# Mutations in an antibody Fv directed at an HPr domain-containing protein

The site on this HPr domain-containing protein from Bacillota posed a mixed chemical problem: a binder had to cover exposed isoleucine, methionine and phenylalanine side chains while accommodating the serine, asparagine and aspartate beside them.

Target sequence: MKTVQVYLNSIQKVNSFSHELEQFDNDFDLVSGRYIVDAKSVMGIFSLDLNEPTTLNIHATDSEMGPILEAIKPYIVSEDPK

Starting Fv: VH: QVQLQESGPGLVKPSETLSLTCTVSGFSIYFYLWHWVRQAPGKGLEWLGVIPGLGTPSYNTPFTSRLTISVDTSKNQFSLKLSSVTAADTAVYYCARSLQFVFDHWGQGTLVTVSS VL: EIVLTQSPDFQSVTPKEKVTITCRASQSVYTGLHWYQQKPDQSPKLLIKHVSTLVSGIPSRFSGSGSGTDFTLTINSLEAEDAATYYCQQLRPDSSTFGQGTKLEIK

Co-folded model of the target and the binder:
Amino acid sequence: MKTVQVYLNSIQKVNSFSHELEQFDNDFDLVSGRYIVDAKSVMGIFSLDLNEPTTLNIHATDSEMGPILEAIKPYIVSEDPK
Amino acid sequence: QVQLQESGPGLVKPSETLSLTCTVSGFSIYFYLWHWVRQAPGKGLEWLGVIPGLGTPSYNTPFTSRLTISVDTSKNQFSLKLSSVTAADTAVYYCARSLQFVFDHWGQGTLVTVSS
Amino acid sequence: EIVLTQSPDFQSVTPKEKVTITCRASQSVYTGLHWYQQKPDQSPKLLIKHVSTLVSGIPSRFSGSGSGTDFTLTINSLEAEDAATYYCQQLRPDSSTFGQGTKLEIK
Repeated sequence: MKTVQVYLNSIQKVNSFSHELEQFDNDFDLVSGRYIVDAKSVMGIFSLDLNEPTTLNIHATDSEMGPILEAIKPYIVSEDPK
Repeated sequence: QVQLQESGPGLVKPSETLSLTCTVSGFSIYFYLWHWVRQAPGKGLEWLGVIPGLGTPSYNTPFTSRLTISVDTSKNQFSLKLSSVTAADTAVYYCARSLQFVFDHWGQGTLVTVSS
Repeated sequence: EIVLTQSPDFQSVTPKEKVTITCRASQSVYTGLHWYQQKPDQSPKLLIKHVSTLVSGIPSRFSGSGSGTDFTLTINSLEAEDAATYYCQQLRPDSSTFGQGTKLEIK
């Protein structure tokens, strides 16, 4: 599992981010404080405060991670080591 | 300042469609989640459904066949239509916004009476 | 569906008593559990959000606790103005439920 920070502060980012993640069969969690939501769910994303960066947990193997990180690179603002 | 205001007819005849609109001011309806809740006289609070500004609504199970929630983004409004109403649908109807898993804004509520 | 069951349904209480209201969920609710106060002919008023966070402007005699499926609203040293009906609520992104309510009366 890898953890990154994403910043989804516009409707366009929310829609394209969710769309990019749907290409992958992996599990993705958005975490804000004590709340965890499915990052593929628009309702889940809109349950969080989007004016702040949000933690994304990526459940993937080392070989799967590269393509995932490349697809969501426009949304990443910082990476937290796990 | 975010404000929500319910509007619509206060009286609806049995078997007809109850129709309400929530006007949102001070904030764009495109973001976050928008809910309808009701309370029959002398009864508890009942959640009806939710809609994102873009996307598909989710309804409380007993209402799935009669309830439609929709958004008009050009007017910054969301609406409720409840078909085939009976006296049991008489209630105060509230609209609300949710953010961070809590309702942070409520409308004032509007009483709708179902009576001939 | 998550069912919230409050206890008691009704309680007659004396001022300055400690009052405890419980809310039990049919499945785990985590932190999306809130408490409301409603007086006759008024809209619901949020007292406690996220299990235990006191809303700004709410008296400190109100507190919330619990986890998982068992949650509690406590009023330390009840005041006459606290006579009202109290509701718990769970909220998820695509659903919400309320408890059936607990009515407190002063006697």

Residues are numbered sequentially along each chain, not by an antibody scheme. All structures were predicted, and every binding outcome was computed from them rather than measured. Each round mutated the parent, meaning the best design up to that point.

Round 1. Heavy-chain Tyr30 to Asp was combined with heavy-chain Gly53 to Pro. The tyrosine, in CDR-H1, had only grazed target Ile11 and Phe46, and the glycine, in CDR-H2, had made no lasting contact. Under these mutations, predicted binding was far better, and the variant became the parent. Both new residues lay against target Ile11, and the proline also met Phe46, which heavy-chain Phe31 released amid several other contact shifts. Proline may have added nonpolar surface and stiffened the loop, although neither mutation was tested alone.

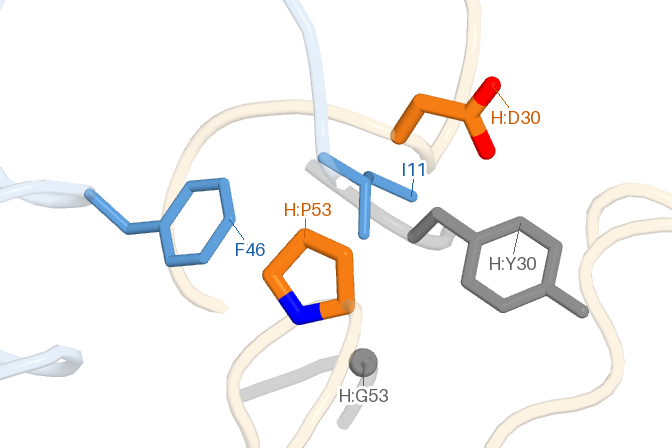
Heavy-chain Tyr30 to Asp and Gly53 to Pro, with old side chains in gray, new ones in orange, and target Ile11 and Phe46 in blue. Dashes in these pictures mark polar contacts in a single prediction; the text counts only contacts that most of the models share.

Round 2. Heavy-chain Val50 to Ile enlarged a CDR-H2 residue that rested on target Met43. When binding was modelled for this variant, the result was a loss relative to the parent, which was retained. Isoleucine still met the methionine, and heavy-chain Phe101 gained target Ser47, but heavy-chain Leu99 lost target Asp49 and light-chain Pro93 lost target Ser47. The extra methylene may have shifted an already close fit.

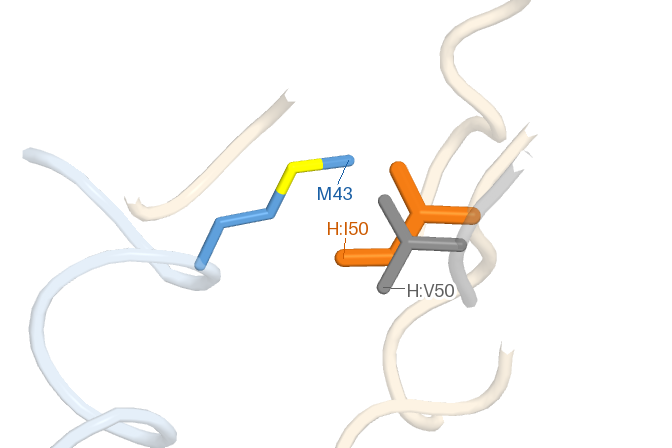
Heavy-chain Val50 to Ile beside target Met43.

Round 3. Heavy-chain Pro57 to Val altered a CDR-H2 position with no consistent target contact. This mutation tended to worsen predicted binding and was dropped. The valine brushed target Met43, while light-chain Asp94 lost its contact with that residue. Proline may have helped indirectly by restraining the loop backbone.

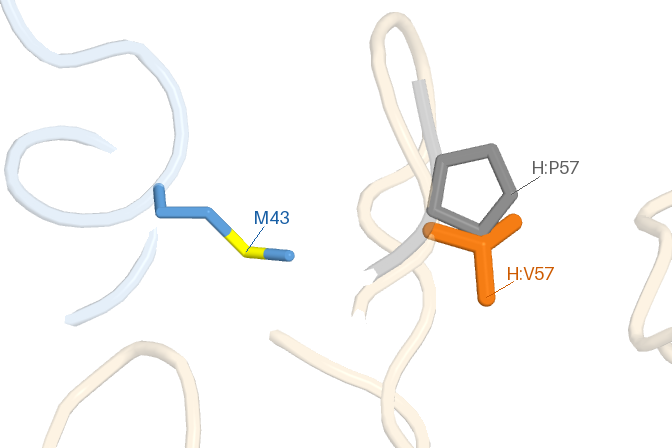
Heavy-chain Pro57 to Val near target Met43.

Round 4. Heavy-chain Phe31 to Leu replaced a CDR-H1 ring that lay against target Asn9 and Leu50. The computed outcome for engagement of the target was an improvement, and the mutation was carried forward. Leucine kept both contacts and added target Ser10. A smaller, more flexible hydrophobic side chain probably fitted better between these target loops.

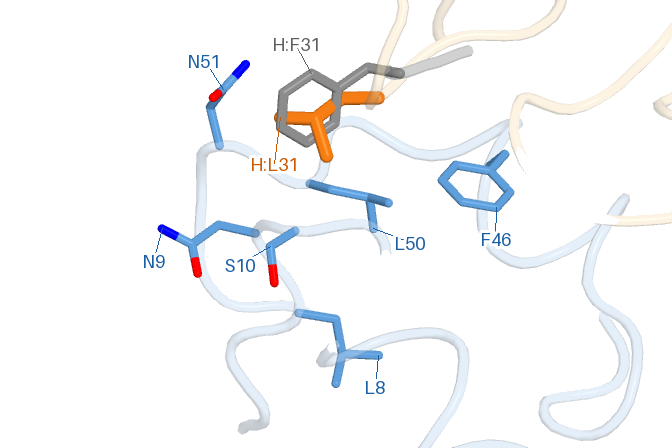
Heavy-chain Phe31 to Leu among target residues including Asn9, Ser10 and Leu50.

Round 5. Heavy-chain Val50 to Arg was paired with light-chain Tyr30 to Glu. The valine had contacted target Met43, whereas the CDR-L1 tyrosine had no regular partner on the target. The pair was predicted to render the binder far less potent than the parent and was discarded. Arginine still touched the methionine and glutamate made no stable contact, but light-chain Pro93 lost target Met43 and Ser47, and light-chain Asp94 lost target Met43. A long, charged residue beside the methionine plausibly displaced CDR-L3, though the glutamate may also have contributed.

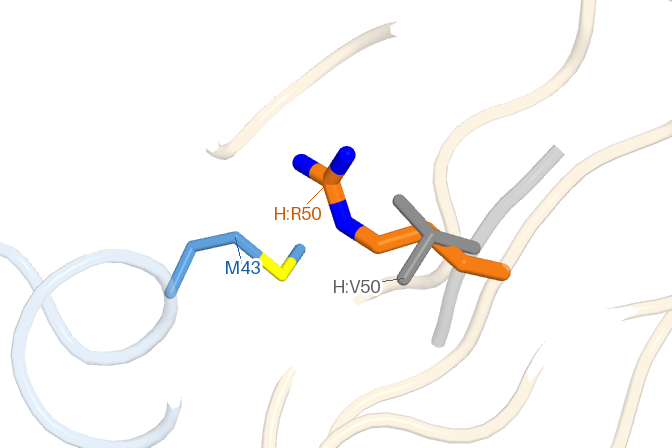
Heavy-chain Val50 to Arg beside target Met43.

Round 6. Heavy-chain Thr56 to Val exchanged a hydroxyl for a methyl on a CDR-H2 residue that skimmed target Met43. Under this mutation, predicted binding was essentially unaffected, and the parent stayed. The valine's contact was equally marginal, suggesting that the position was too peripheral for this polarity change to matter.

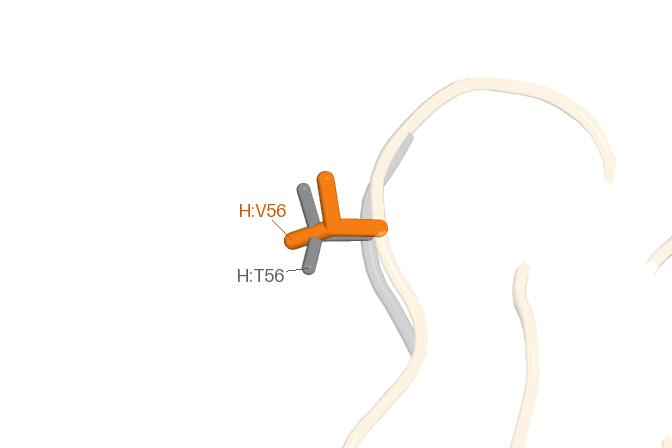
Heavy-chain Thr56 to Val, with no target residue near enough to be drawn.

Round 7. Heavy-chain Phe101 to Tyr added a hydroxyl to the CDR-H3 ring that rested on target Tyr35 and Val37. Modelled binding of this variant showed approximate parity with the parent, so phenylalanine was kept. Tyrosine retained target Tyr35 but lost Val37. Preserving the contact between the aromatic residues may have been sufficient.

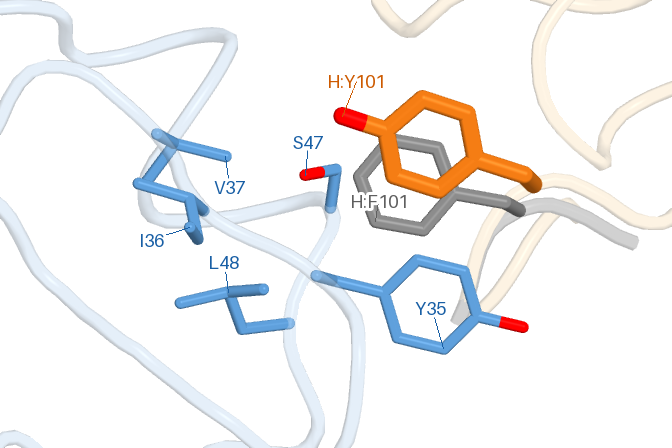
Heavy-chain Phe101 to Tyr near target Tyr35, Val37 and Ser47.

Round 8. Heavy-chain Leu33 to His accompanied light-chain Thr31 to Phe. The CDR-H1 leucine had covered target Met43, Phe46 and Ser47, and the CDR-L1 threonine had lightly touched target Arg34 and Tyr35. The predicted outcome for engagement was a large loss, leaving the parent in place. The complex could not be modelled reliably, so the new contacts were unknown. A polar imidazole may have suited this largely nonpolar helix face poorly, but the bulky phenylalanine could also have interfered.

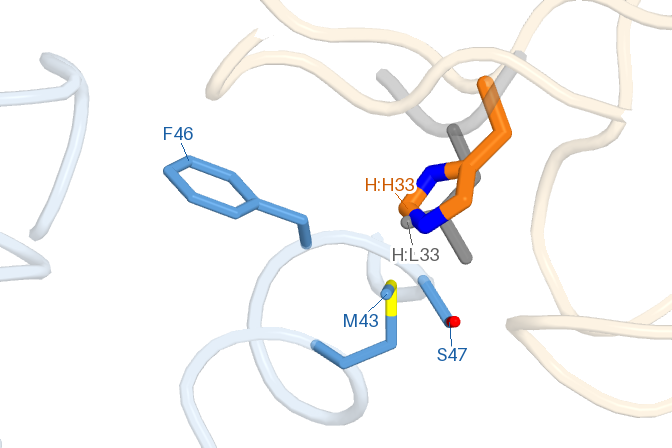
Heavy-chain Leu33 to His with target Met43, Phe46 and Ser47.

Round 9. Heavy-chain Asp30 to Glu was made with heavy-chain Phe101 to Tyr. The aspartate had touched target Ile11, and the phenylalanine target Tyr35 and Val37. By prediction, these mutations left the binder about as potent as the parent, and neither was adopted. Glutamate kept target Ile11, while tyrosine again held only target Tyr35. Read alongside round 7, this suggested that heavy-chain position 30 tolerated either acid.

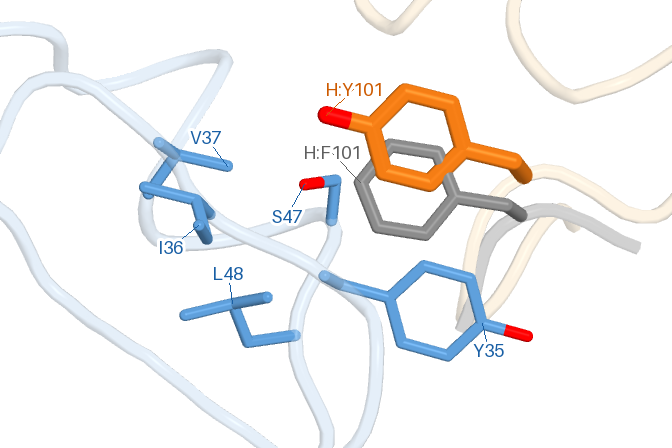
Heavy-chain Phe101 to Tyr with target Tyr35, Ile36, Val37, Ser47 and Leu48.

Round 10. Heavy-chain Asp30 to Gly and Leu31 to Val shortened adjacent CDR-H1 residues, the first in contact with target Ile11 and the second with target Asn9, Ser10 and Leu50. Under these mutations, computed binding was far worse, and the parent was unchanged. Glycine scarcely reached target Ile11, while valine gave up target Asn9 and picked up Ile11 and Phe46. A flexible glycine next to a beta-branched valine may have repositioned the loop, but their effects could not be separated.

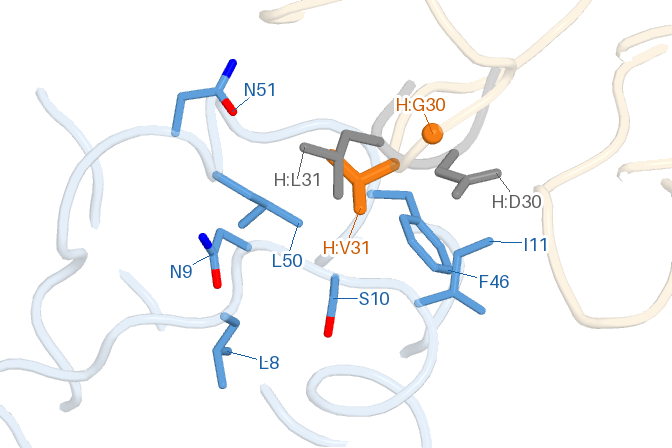
Heavy-chain Asp30 to Gly and Leu31 to Val near target Asn9, Ser10, Ile11, Phe46 and Leu50.

Round 11. Heavy-chain Leu33 to Glu was combined with heavy-chain Leu54 to Ile. The first leucine had lain on target Met43, Phe46 and Ser47, and the second, in CDR-H2, on target Ile11 and Asn15. When binding was modelled, the result was a large loss relative to the parent, and both mutations were dropped. No dependable bound arrangement emerged. Burying a carboxylate against nonpolar residues was a likely penalty, although the isoleucine's altered branching could not be excluded as a cause.

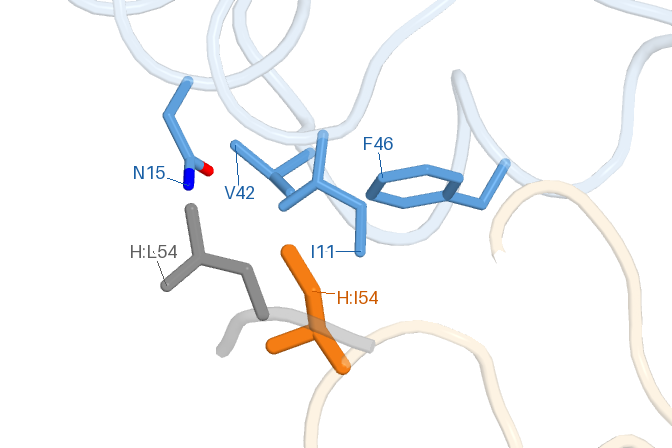
Heavy-chain Leu54 to Ile with target Ile11, Asn15, Val42 and Phe46.

Round 12. Heavy-chain Pro52 to Leu was paired with heavy-chain Phe101 to Glu. The CDR-H2 proline had contacted target Val42, Met43 and Phe46, and the phenylalanine target Tyr35 and Val37. Together they worsened predicted binding sharply and were not kept. Leucine held only target Phe46, glutamate had no persistent contact, and heavy-chain Leu31 and Leu99 lost target Leu50 and Asp49, respectively. Excess bulk against the helix, replacement of a ring by a charge, or both could have been responsible.

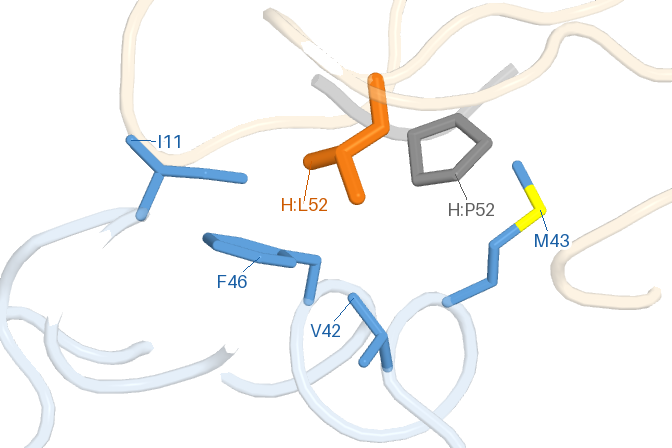
Heavy-chain Pro52 to Leu with target Ile11, Val42, Met43 and Phe46.

Round 13. Heavy-chain Ser58 to Tyr accompanied heavy-chain Phe101 to Gln. The CDR-H2 serine had just reached target Met43, while the phenylalanine had covered target Tyr35 and Val37. The computed outcome for engagement was a large loss, and the parent stood. Tyrosine settled against target Met43, but glutamine only brushed target Val37 and Ser47. With rounds 7 and 12, this pointed to a preference for an aromatic ring at heavy-chain position 101, although the ring was never removed alone.

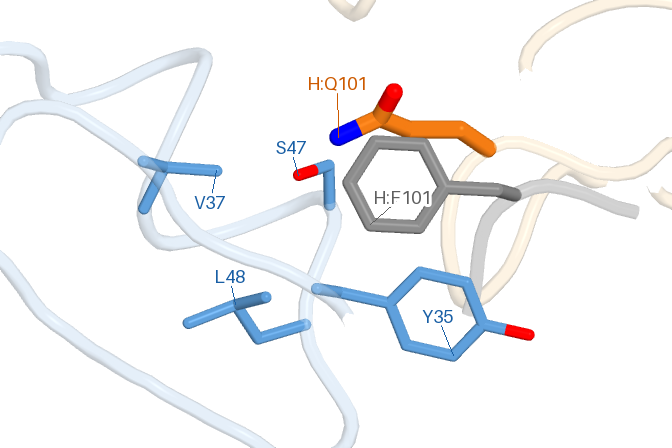
Heavy-chain Phe101 to Gln with target Tyr35, Val37, Ser47 and Leu48.

Round 14. Heavy-chain Leu31 to Glu was made with light-chain Pro93 to Asp. The leucine had touched target Asn9, Ser10 and Leu50, and the CDR-L3 proline target Met43, Gly44 and Ser47. The pair was predicted to render the binder far less potent than the parent and was set aside. The Fv could not be placed on the target with confidence. Either carboxylate may have been costly to remove from water, since neither of the former contact patches offered a positive charge.

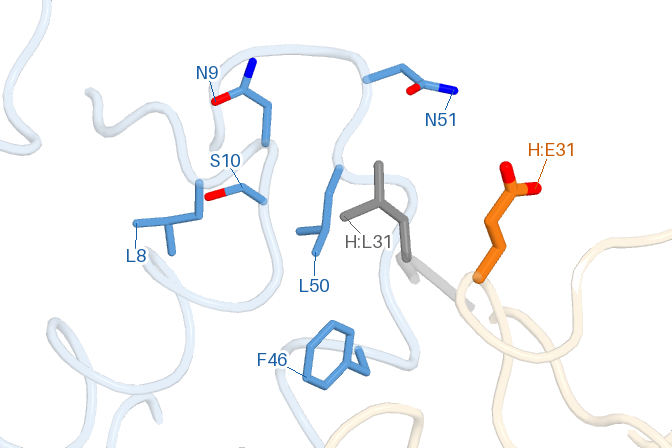
Heavy-chain Leu31 to Glu among target residues including Asn9, Ser10 and Leu50.

Round 15. Heavy-chain Pro52 to Asn changed the CDR-H2 residue that sat against target Val42, Met43 and Phe46. Under this mutation, predicted binding was better, and the variant became the parent. Asparagine preserved those contacts, and heavy-chain Leu54 additionally reached target Val42. A compact residue without proline's backbone constraint may have let the loop settle more closely; the contacts showed no hydrogen bond to explain the gain.

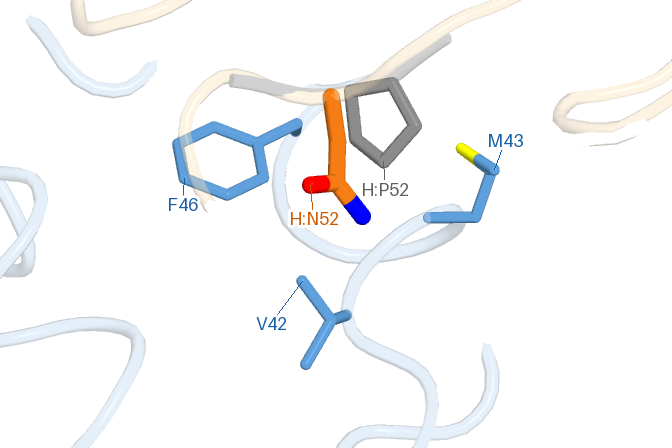
Heavy-chain Pro52 to Asn with target Val42, Met43 and Phe46.

The best design overall carried heavy-chain Tyr30 to Asp, Phe31 to Leu, Pro52 to Asn and Gly53 to Pro. Its interface was modelled with confidence, and its predicted binding was far better than that of the starting Fv.

Final Fv: VH: QVQLQESGPGLVKPSETLSLTCTVSGFSIDLYLWHWVRQAPGKGLEWLGVINPLGTPSYNTPFTSRLTISVDTSKNQFSLKLSSVTAADTAVYYCARSLQFVFDHWGQGTLVTVSS VL: EIVLTQSPDFQSVTPKEKVTITCRASQSVYTGLHWYQQKPDQSPKLLIKHVSTLVSGIPSRFSGSGSGTDFTLTINSLEAEDAATYYCQQLRPDSSTFGQGTKLEIK

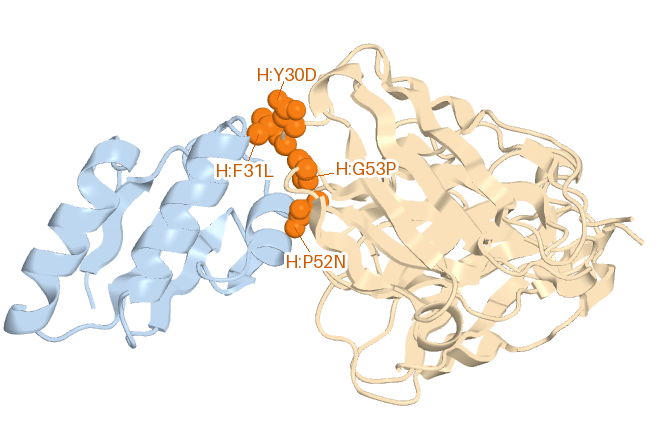
The final complex, with the target in pale blue, the binder in pale orange, and side chains that differ from the start as orange spheres.

The predictions favored closely fitted, mostly nonpolar coverage of target Ile11, Val42, Met43 and Phe46. Heavy-chain Leu33, Val50, Pro53 and Leu54 and light-chain Pro93 supplied it, together with the compact, polar heavy-chain Asn52. Leucine was preferred to phenylalanine at heavy-chain position 31, either acid served at position 30, and phenylalanine or tyrosine served at position 101 against target Tyr35. Modelled hydrogen bonds joined heavy-chain Tyr32 to target Asn51, light-chain His50 to target Tyr35, and the backbones of heavy-chain Gln100 and target Ser47, though these binder residues were never mutated.

The predictions disfavored enlarging heavy-chain Val50 and replacing heavy-chain Pro57 with valine. On the weaker evidence of paired mutations, they also argued against polar or charged replacements for heavy-chain Leu33, loss of the ring at heavy-chain position 101, shortening heavy-chain residues 30 and 31 together, and acids at heavy-chain position 31 or light-chain position 93.